Side-chain replacements in an antibody Fv against a DUF3768 protein

The target was a DUF3768 domain-containing protein from Sphingomonadales: MTAGTLSRSERIGRLNDRARQAMGLACVAVATEGFRGLPEADQSRVRELVETYDAFTPDNDPYGERDFGTIYRDEDGRWTTSYPAQGKPTEKVFWKIDAYDRALQFGSEDPANPAVTRRVLTIMLASEY

The starting Fv, numbered sequentially along each chain (H: heavy, L: light, target residues unprefixed), was: VH: QVQLQESGPGLVAPSQSLSITCTVSGFSLSVNAINWVRQPPGKGLEWLGMIWLLPARRYNSALKSRLSISKDNSKSQVFLKMNSLHTDDTARYYCARDNGKELDYWGQGTTVTVSS VL: DIVLTQSPASLSASVGETVTITCRASGNTEKYIAWYQQKQGKSPQLLVYYASYLADGVPSRFSGSGSGTQYSLKINSLQPDDFGSYYCQHHDSSAATFGGGTKLEIK

A model of the two together, with the target as the first chain:
């Protein structure tokens, strides 16, 4: 498949991948008050998992835009992109990407066009979402 | 539990302004967008506008000269203001949470009647 | 701005029948179409998103389909609880637009 035949959702998904993988350089990165309340080591680990995130499925990413994901803390305090096999998560963090216009005054007129779009990646506690 | 509740004036005279408050709970306005939708009696849904988490806004182009949306994250409130009311602005006004794609939670709505 | 035209505007059907409601867009919406159900006196509820995905808790007798400018909502084995109004919606990051609605009445 060439770039000229990609669906709109796949074109947007590739731009979201770039934004996530180059957080702070290819997007505006925002952390909520709740996320900033976690220990700094936890914040750093979660940011790493966001940058390398690939746990997308049709169920959790039905549009195929790769603009939302969940990161779990297990009972041993380890962060993962998979729901813990044993026990329940002790914390859940969401990340999401939103497409704004370049001035951050309105939503983007075309999220598939980076010339008119500025992406914002937000990391938050699930309880804030 | 995710909840949204609209509170408005009920009855308003023509040419005056409408102010409606959407109070939310179970989620944060710092990470969720809110849309406003109205429905005249017996008619369909009409999108009015929205406010994003970084407060960017968008308005229905036909109404934007009369609309203003603002929010106060610390109070968990979003505000709709509409100026220069007409009788055909009579409607039930809803706020709804935007999950980034669609409107997944709606308030029960509040009816505003514009009449002299 | 995308304009959505729903048809029919209203219909009557009996319990157990299958009905189809259509939504035609003035331009290619690339499956960025959602469907909402509004029961009498209640708020709308999300039913279908991205043209064909069912929202949580929606029975499988509902199905959405379509691409480009033509979209449909199908209800198999109509139940008494299904009557009300149905709206299609196109959304993008800059605006949302609703169709005019379809009122479904049970005979």
């Amino acid at each position: 498949m060439t770039a000229g035949t990609l669906s709109r959702s796949e074109r947007i998904g590739r731009l979201n991948d770039r934004a996530r993988q180059a957080m702070g350089l290819a997007c505006v990165a925002v952390a909520t008050e709740g996320f900033r309340g976690l220990p700094e080591a936890d914040q750093s680990r979660v940011r790493e998992l966001v940058e390398t995130y690939d746990a997308f499925t049709p169920d959790n990413d039905p549009y195929g835009e790769r603009d939302f994901g969940t990161i779990y803390r297990d009972e041993d305090g380890r962060w993962t992109t998979s729901y813990p096999a044993q026990g329940k998560p002790t914390e859940k963090v969401f990340w999401k990407i939103d497409a704004y216009d370049r001035a951050l005054q309105f939503g983007s007129e075309d999220p598939a066009n980076p010339a008119v779009t500025r992406r914002v990646l937000t990391i938050m506690l699930a309880s804030e979402y | 539990q995710v909840q949204l509740q609209e509170s408005g004036p009920g009855l308003v005279a023509p040419s005056q302004s409408l102010s409606i408050t959407c109070t939310v709970s179970g989620f944060s306005l710092s990470v969720n967008a809110i849309n406003w939708v109205r429905q005249p009696p017996g008619k369909g849904l009409e999108w009015l506008g929205m406010i994003w988490l970084l407060p960017a806004r968008r308005y229905n182009s036909a109404l934007k000269s009369r609309l203003s949306i603002s929010k106060d994250n610390s109070k968990s409130q979003v505000f709709l203001k509409m100026n220069s009311l007409h009788t055909d602005d009579t409607a039930r006004y809803y706020c709804a949470r935007d999950n980034g794609k669609e409107l997944d939670y709606w308030g029960q709505g509040t009816t505003v009647t514009v009449s002299s | 701005d995308i304009v959505l035209t729903q048809s029919p505007a209203s219909l009557s059907a009996s319990v157990g029948e299958t009905v189809t409601i259509t939504c035609r867009a003035s331009g290619n919406t690339e499956k960025y179409i959602a469907w909402y159900q509004q029961k009498q006196g209640k708020s709308p509820q999300l039913l279908v998103y991205y043209a064909s995905y069912l929202a949580d808790g929606v029975p499988s007798r509902f199905s959405g389909s379509g691409s480009g400018t033509q979209y449909s909502l199908k209800i198999n084995s109509l139940q008494p609880d299904d009557f009300g109004s149905y709206y299609c919606q196109h959304h993008d990051s800059s605006a949302a637009t609703f169709g005019g609605g379809t009122k479904l009445e049970i005979k």

All structures and effects described here came from computation, and none was measured experimentally.

The first variant was L:Y32Q+L:S94L. L:Y32 lay against R8, Y63 and E65 and hydrogen-bonded to E65, while L:S94 only grazed G107 to E109. The result was a predicted looser binder than the starting reference. Glutamine kept the hydrogen bond but lost the ring's packing, and leucine settled against S108 and E109. Losing the ring may have been the cost, though the replacements were not separated.

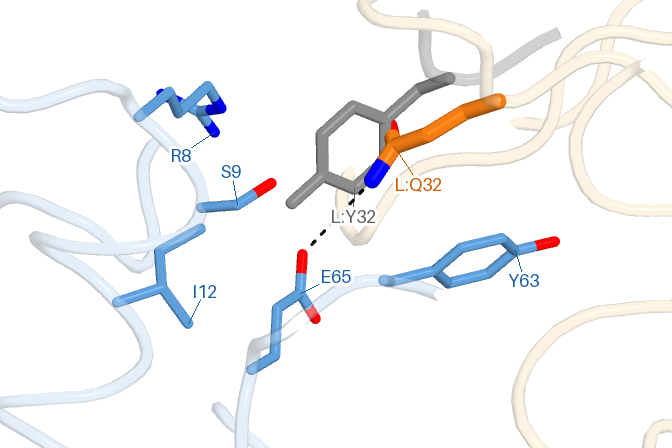
L:Y32Q near R8, Y63 and E65, with the old side chain gray, the new one orange and target residues blue. Here and below, any dashes link polar atoms that lie close in one sampled model; the text counts only contacts that most of the models share.

H:G100H added a side chain to a CDR-H3 glycine that had no stable target contact. The replacement enhanced predicted affinity, and this design became the reference. The histidine rested against F68, probably filling space that glycine had left empty.

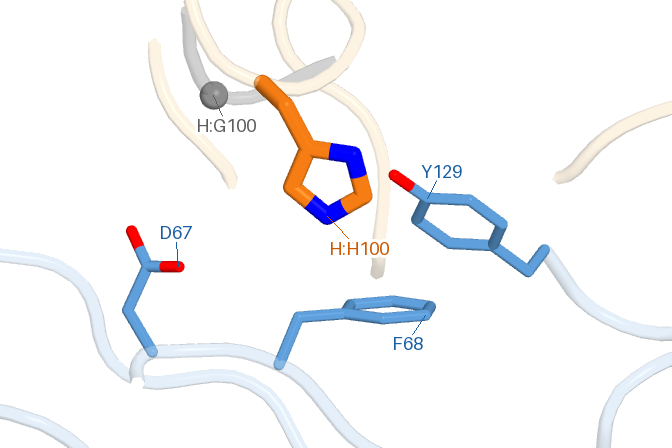
H:G100H beside D67, F68 and Y129.

L:Y32W enlarged the CDR-L1 tyrosine, which now touched S9, Y63 and E65 and still bonded to E65. Modelled engagement with the target fell sharply. The variant could not be placed reliably, so there were no contacts to interpret, although the indole may have been too large for the site.

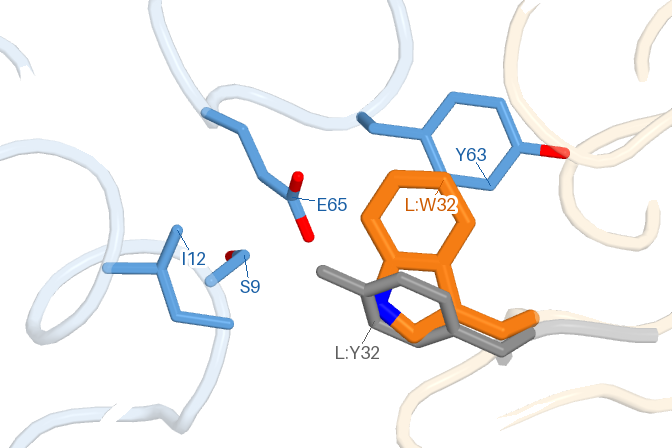
L:Y32W laid onto the earlier design's pose, with S9, Y63 and E65.

Next came H:R57S+L:Y49W. H:R57, in CDR-H2, paired its backbone with those of Q105 and G107, and the framework residue L:Y49 leaned on P62. This Fv was predicted to bind more loosely than the reference. Serine kept only the G107 bond, while tryptophan reached Y63 as well as P62. The extra packing perhaps failed to repay the weakened backbone pairing.

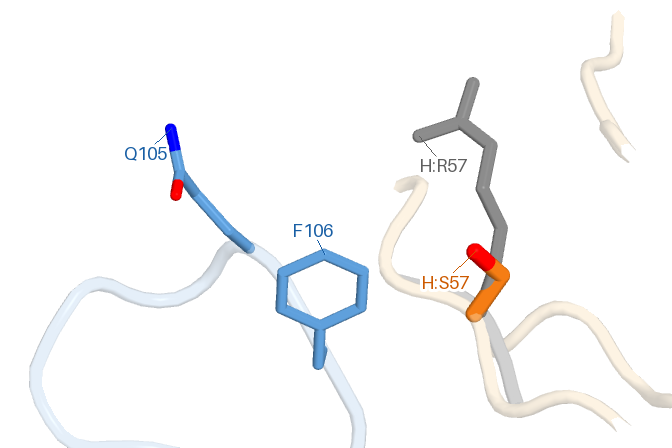
H:R57S next to Q105 and F106.

H:A56D+L:Y50F changed a CDR-H2 alanine tucked against Y100, Q105 and F106, and a CDR-L2 tyrosine lying on P62 and Y63. The pair greatly reduced computed affinity. Phenylalanine preserved the tyrosine's contacts. Aspartate bonded to the G107 backbone but left Q105, and H:R57 lost its own G107 bond. I suspect the cost of burying a carboxylate among aromatic rings, though it was not tested alone.

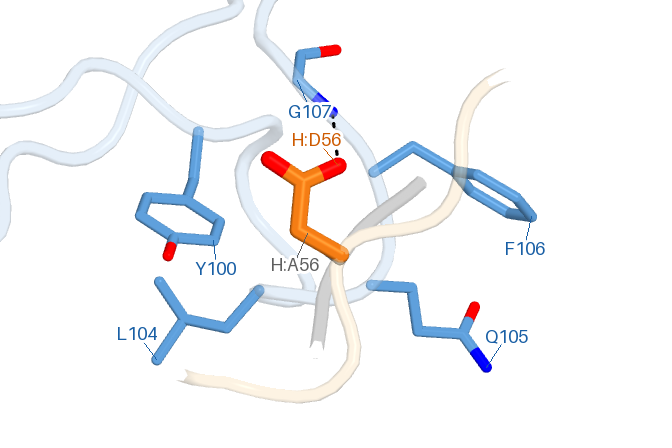
H:A56D among Y100, Q105, F106 and G107.

In H:F27T+H:L54T+H:R57Y+H:E102T, the outgoing H:F27 skimmed E128 and Y129, H:L54 nestled against Y100 and V120, H:R57 made its backbone bonds, and H:E102 bonded to Y63. Engagement was predicted to fade. H:T27 bonded to the Y129 backbone and H:Y57 added packing against F106, but H:T54 retained only a hydrogen bond to Y100, and H:T102 hardly reached Y63. The lost hydrophobic packing and Y63 bond plausibly outweighed the gains.

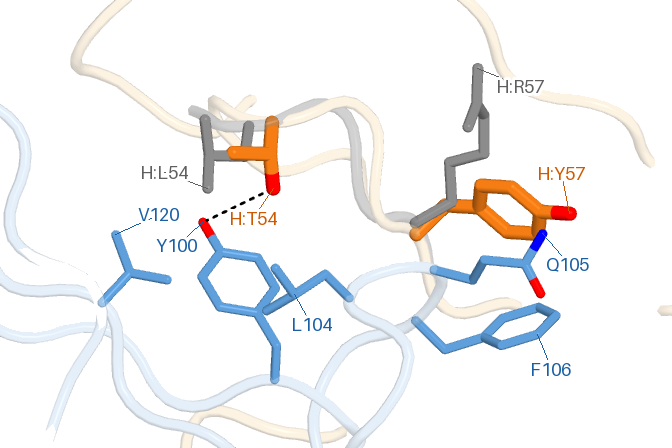
H:R57Y and H:L54T with Y100, Q105, F106 and V120.

L:S93N altered a CDR-L3 serine that by then only brushed G107, S108 and P111. It gave a tighter predicted binder and was carried forward. Asparagine bonded to the backbones of A99 and S108 and sat against P111, while L:H91 picked up Y63. The amide apparently bridged main-chain groups that the shorter serine could not.

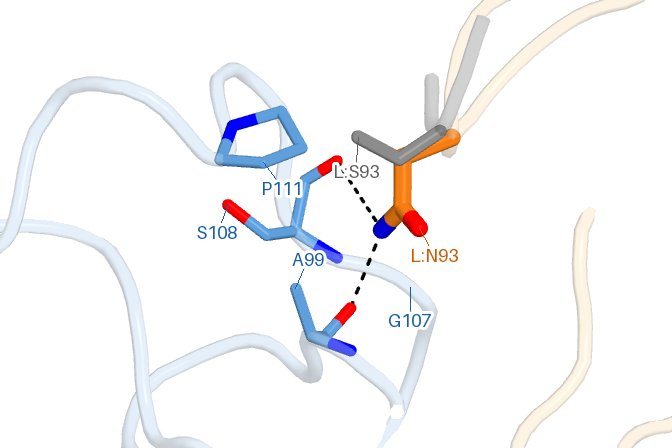
L:S93N with A99, S108 and P111.

H:W52F trimmed the CDR-H2 tryptophan covering D98, A99, Y100 and G107. The replacement lowered predicted affinity. Phenylalanine held Y100 and G107 but gave up D98 and A99. The reduced coverage may have mattered in this background, although contacts also shifted elsewhere, including lost bonds from H:N32 to Y129 and L:Y50 to Y63.

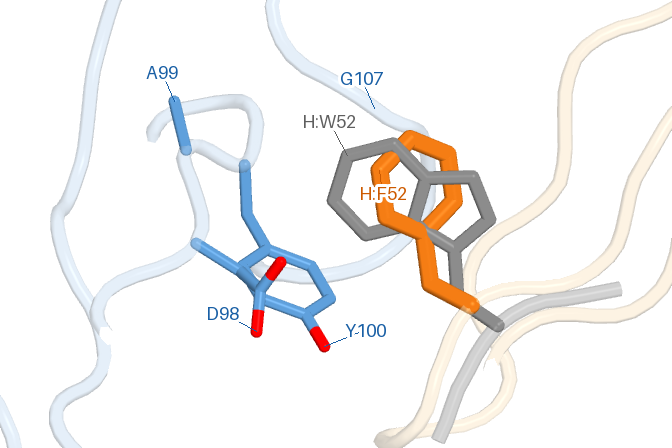
H:W52F against D98, A99, Y100 and G107.

H:E102V removed the CDR-H3 glutamate that lay against Y63 and hydrogen-bonded to it. The variant's modelled hold on the target weakened. Valine scarcely met Y63, much like the earlier threonine, suggesting that the position needed both reach and a hydrogen-bond acceptor.

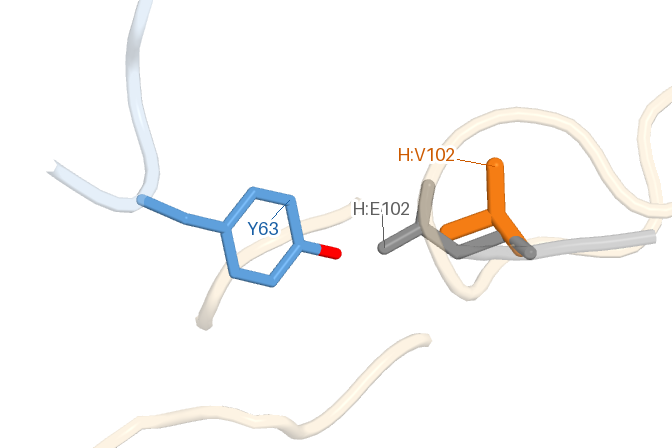
H:E102V beside Y63.

H:A56L returned to the alanine enclosed by Y100, Q105 and F106. The resulting Fv was predicted to bind far more loosely than the reference. Leucine kept those neighbours and added L104, but the backbone bond from H:L54 to Y100 disappeared. Taken with the aspartate variant, this suggested that extra bulk here, charged or not, disturbed the seating of the loop.

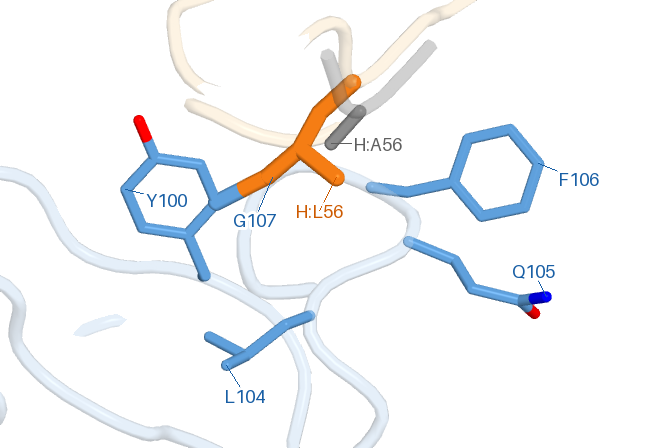
H:A56L among Y100, L104, Q105 and F106.

The next variant was H:L53P+H:R58E+L:Y53R+L:D92Y. H:L53 lightly touched the strand around D98, L:Y53 rested on P62, and neither H:R58 nor L:D92 had a persistent contact in the reference. The combination raised computed affinity, and all four were kept. H:E58 met F106 and bonded to the G107 backbone, L:R53 added a bond to the P62 backbone, and L:Y92 reached I12 and P111. H:P53 remained peripheral but may have stiffened CDR-H2. The newly covered surface probably helped, though no single replacement could be credited.

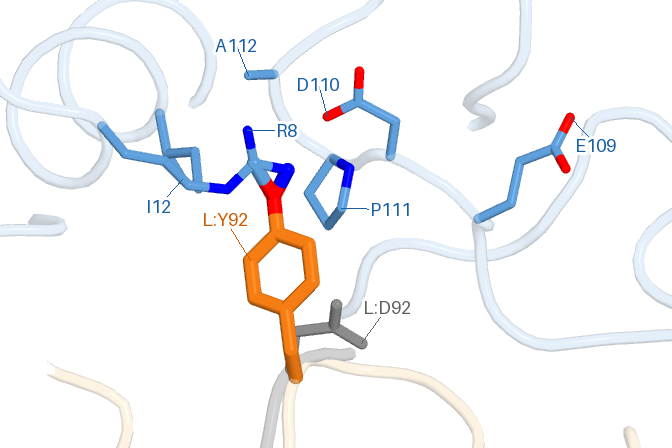
L:D92Y near R8, I12, D110 and P111.

H:W52F was then tried on this new reference, where the tryptophan still spanned D98, A99, Y100 and G107. Predicted engagement remained about steady. Phenylalanine again let go of D98 and A99, so the local contacts did not explain the different outcome. The indole's value seemed to depend on the surrounding design, and the reference kept it.

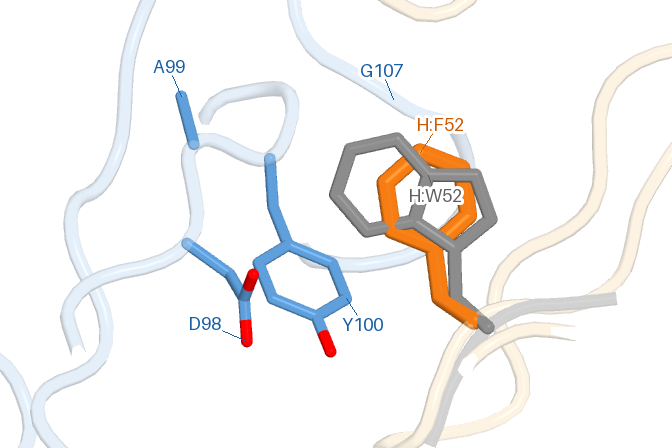
H:W52F with D98, A99, Y100 and G107.

H:V31T put a hydroxyl on a CDR-H1 side chain that fitted against M124 and Y129, its backbone bonded to K96. The model indicated a looser binder. Threonine preserved these contacts and bonded to the E128 backbone, but H:S28 lost its grip on E128 and H:R97 its bond to Y129. The new bond appeared to come at the expense of an existing network.

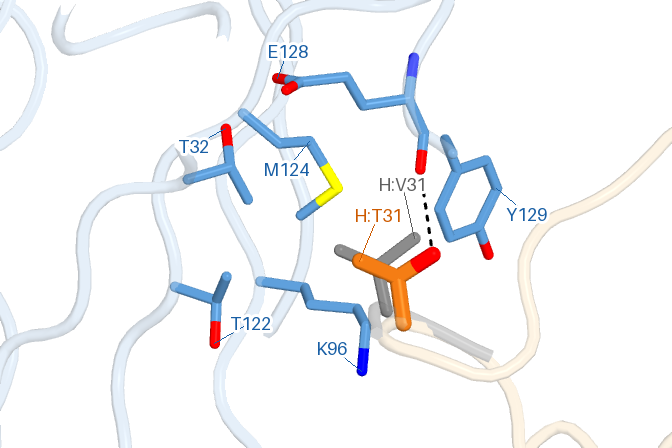
H:V31T near K96, M124, E128 and Y129.

L:Y32F took the hydroxyl from the tyrosine that contacted R8, Y63 and E65 and bonded to E65. The replacement was roughly neutral for predicted affinity and was not adopted. Phenylalanine retained only the Y63 packing. Since the glutamine variant had kept the E65 bond yet fared worse, a six-membered ring against Y63 was probably what counted.

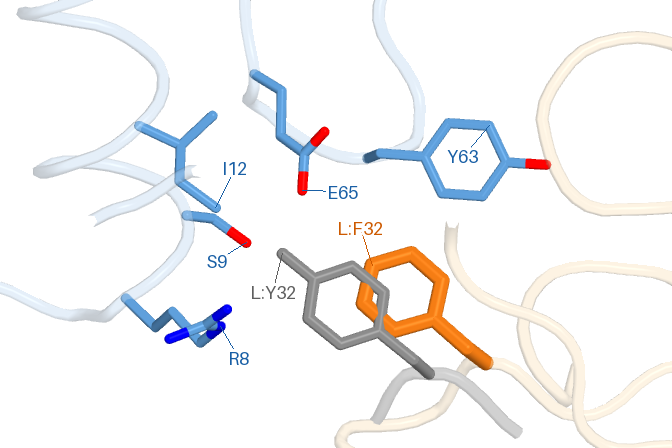
L:Y32F beside R8, Y63 and E65.

H:F27V+L:E30A+L:Y49M+L:N93Q spanned both chains. H:F27 was marginal at E128 and Y129, L:E30 held R8, L:Y49 covered P62 and Y63, and L:N93 bridged A99 and S108. Computed engagement declined. Valine made closer contact with E128 and Y129, but alanine and methionine had no steady partners, and glutamine lost both of asparagine's bonds, perhaps because it was too long. Any of these light-chain losses could have contributed.

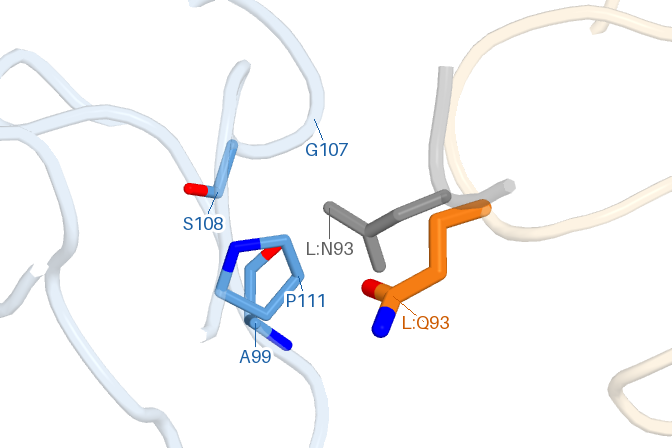
L:N93Q with A99, S108 and P111.

H:R57V+L:S94F replaced an arginine whose backbone paired with Q105 and a serine without a stable contact. This Fv was predicted to bind more tightly and became the reference. Valine maintained the pairing and phenylalanine only grazed S108, while new contacts formed from H:E58 to G107, H:N99 to Y129 and L:Y92 to D110. The benefit was probably indirect, possibly because a β-branched residue favored an extended backbone, but neither replacement was isolated.

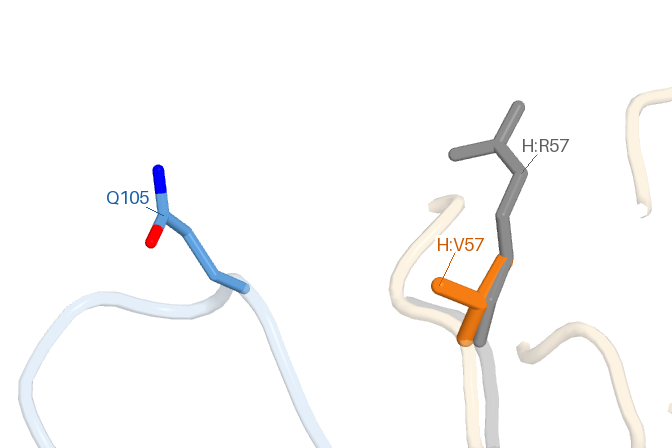
H:R57V next to Q105.

That design was the best overall, with far stronger predicted binding than the start. It carried H:L53P+H:R57V+H:R58E+H:G100H+L:Y53R+L:D92Y+L:S93N+L:S94F: VH: QVQLQESGPGLVAPSQSLSITCTVSGFSLSVNAINWVRQPPGKGLEWLGMIWPLPAVEYNSALKSRLSISKDNSKSQVFLKMNSLHTDDTARYYCARDNHKELDYWGQGTTVTVSS VL: DIVLTQSPASLSASVGETVTITCRASGNTEKYIAWYQQKQGKSPQLLVYYASRLADGVPSRFSGSGSGTQYSLKINSLQPDDFGSYYCQHHYNFAATFGGGTKLEIK

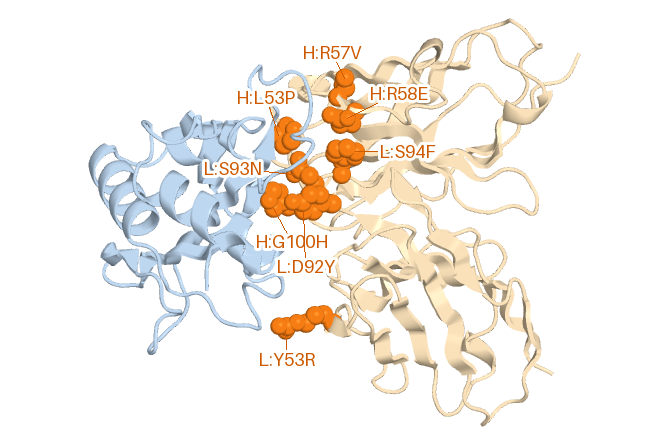
The final complex, with the target pale blue, the Fv pale orange and the changed side chains as orange spheres.

The predictions favored a CDR-H2 seated closely against Y100 and Q105 to G107, with a small alanine at H:56, a hydrophobic leucine at H:54, an aromatic at H:52 (most safely tryptophan) and backbone pairing at H:57. Around Y63 they favored tyrosine or phenylalanine at L:32 and a long acceptor at H:102, while the unvaried H:K101 formed salt bridges with E65 and D67. Nonpolar valine at H:31 suited M124 and Y129.

The clearest predicted gains came from giving underused positions polar side chains that reached the target: asparagine at L:93, and histidine at H:100, which ended up bonded to D67, D98 and the I97 backbone. H:E58, L:R53 and L:Y92 added contacts but were supported only as part of a group. The models argued against bulk at H:56, tryptophan at L:32, short branched residues at H:102 and a hydroxyl at H:31, and more generally against new contacts that displaced existing backbone hydrogen bonds.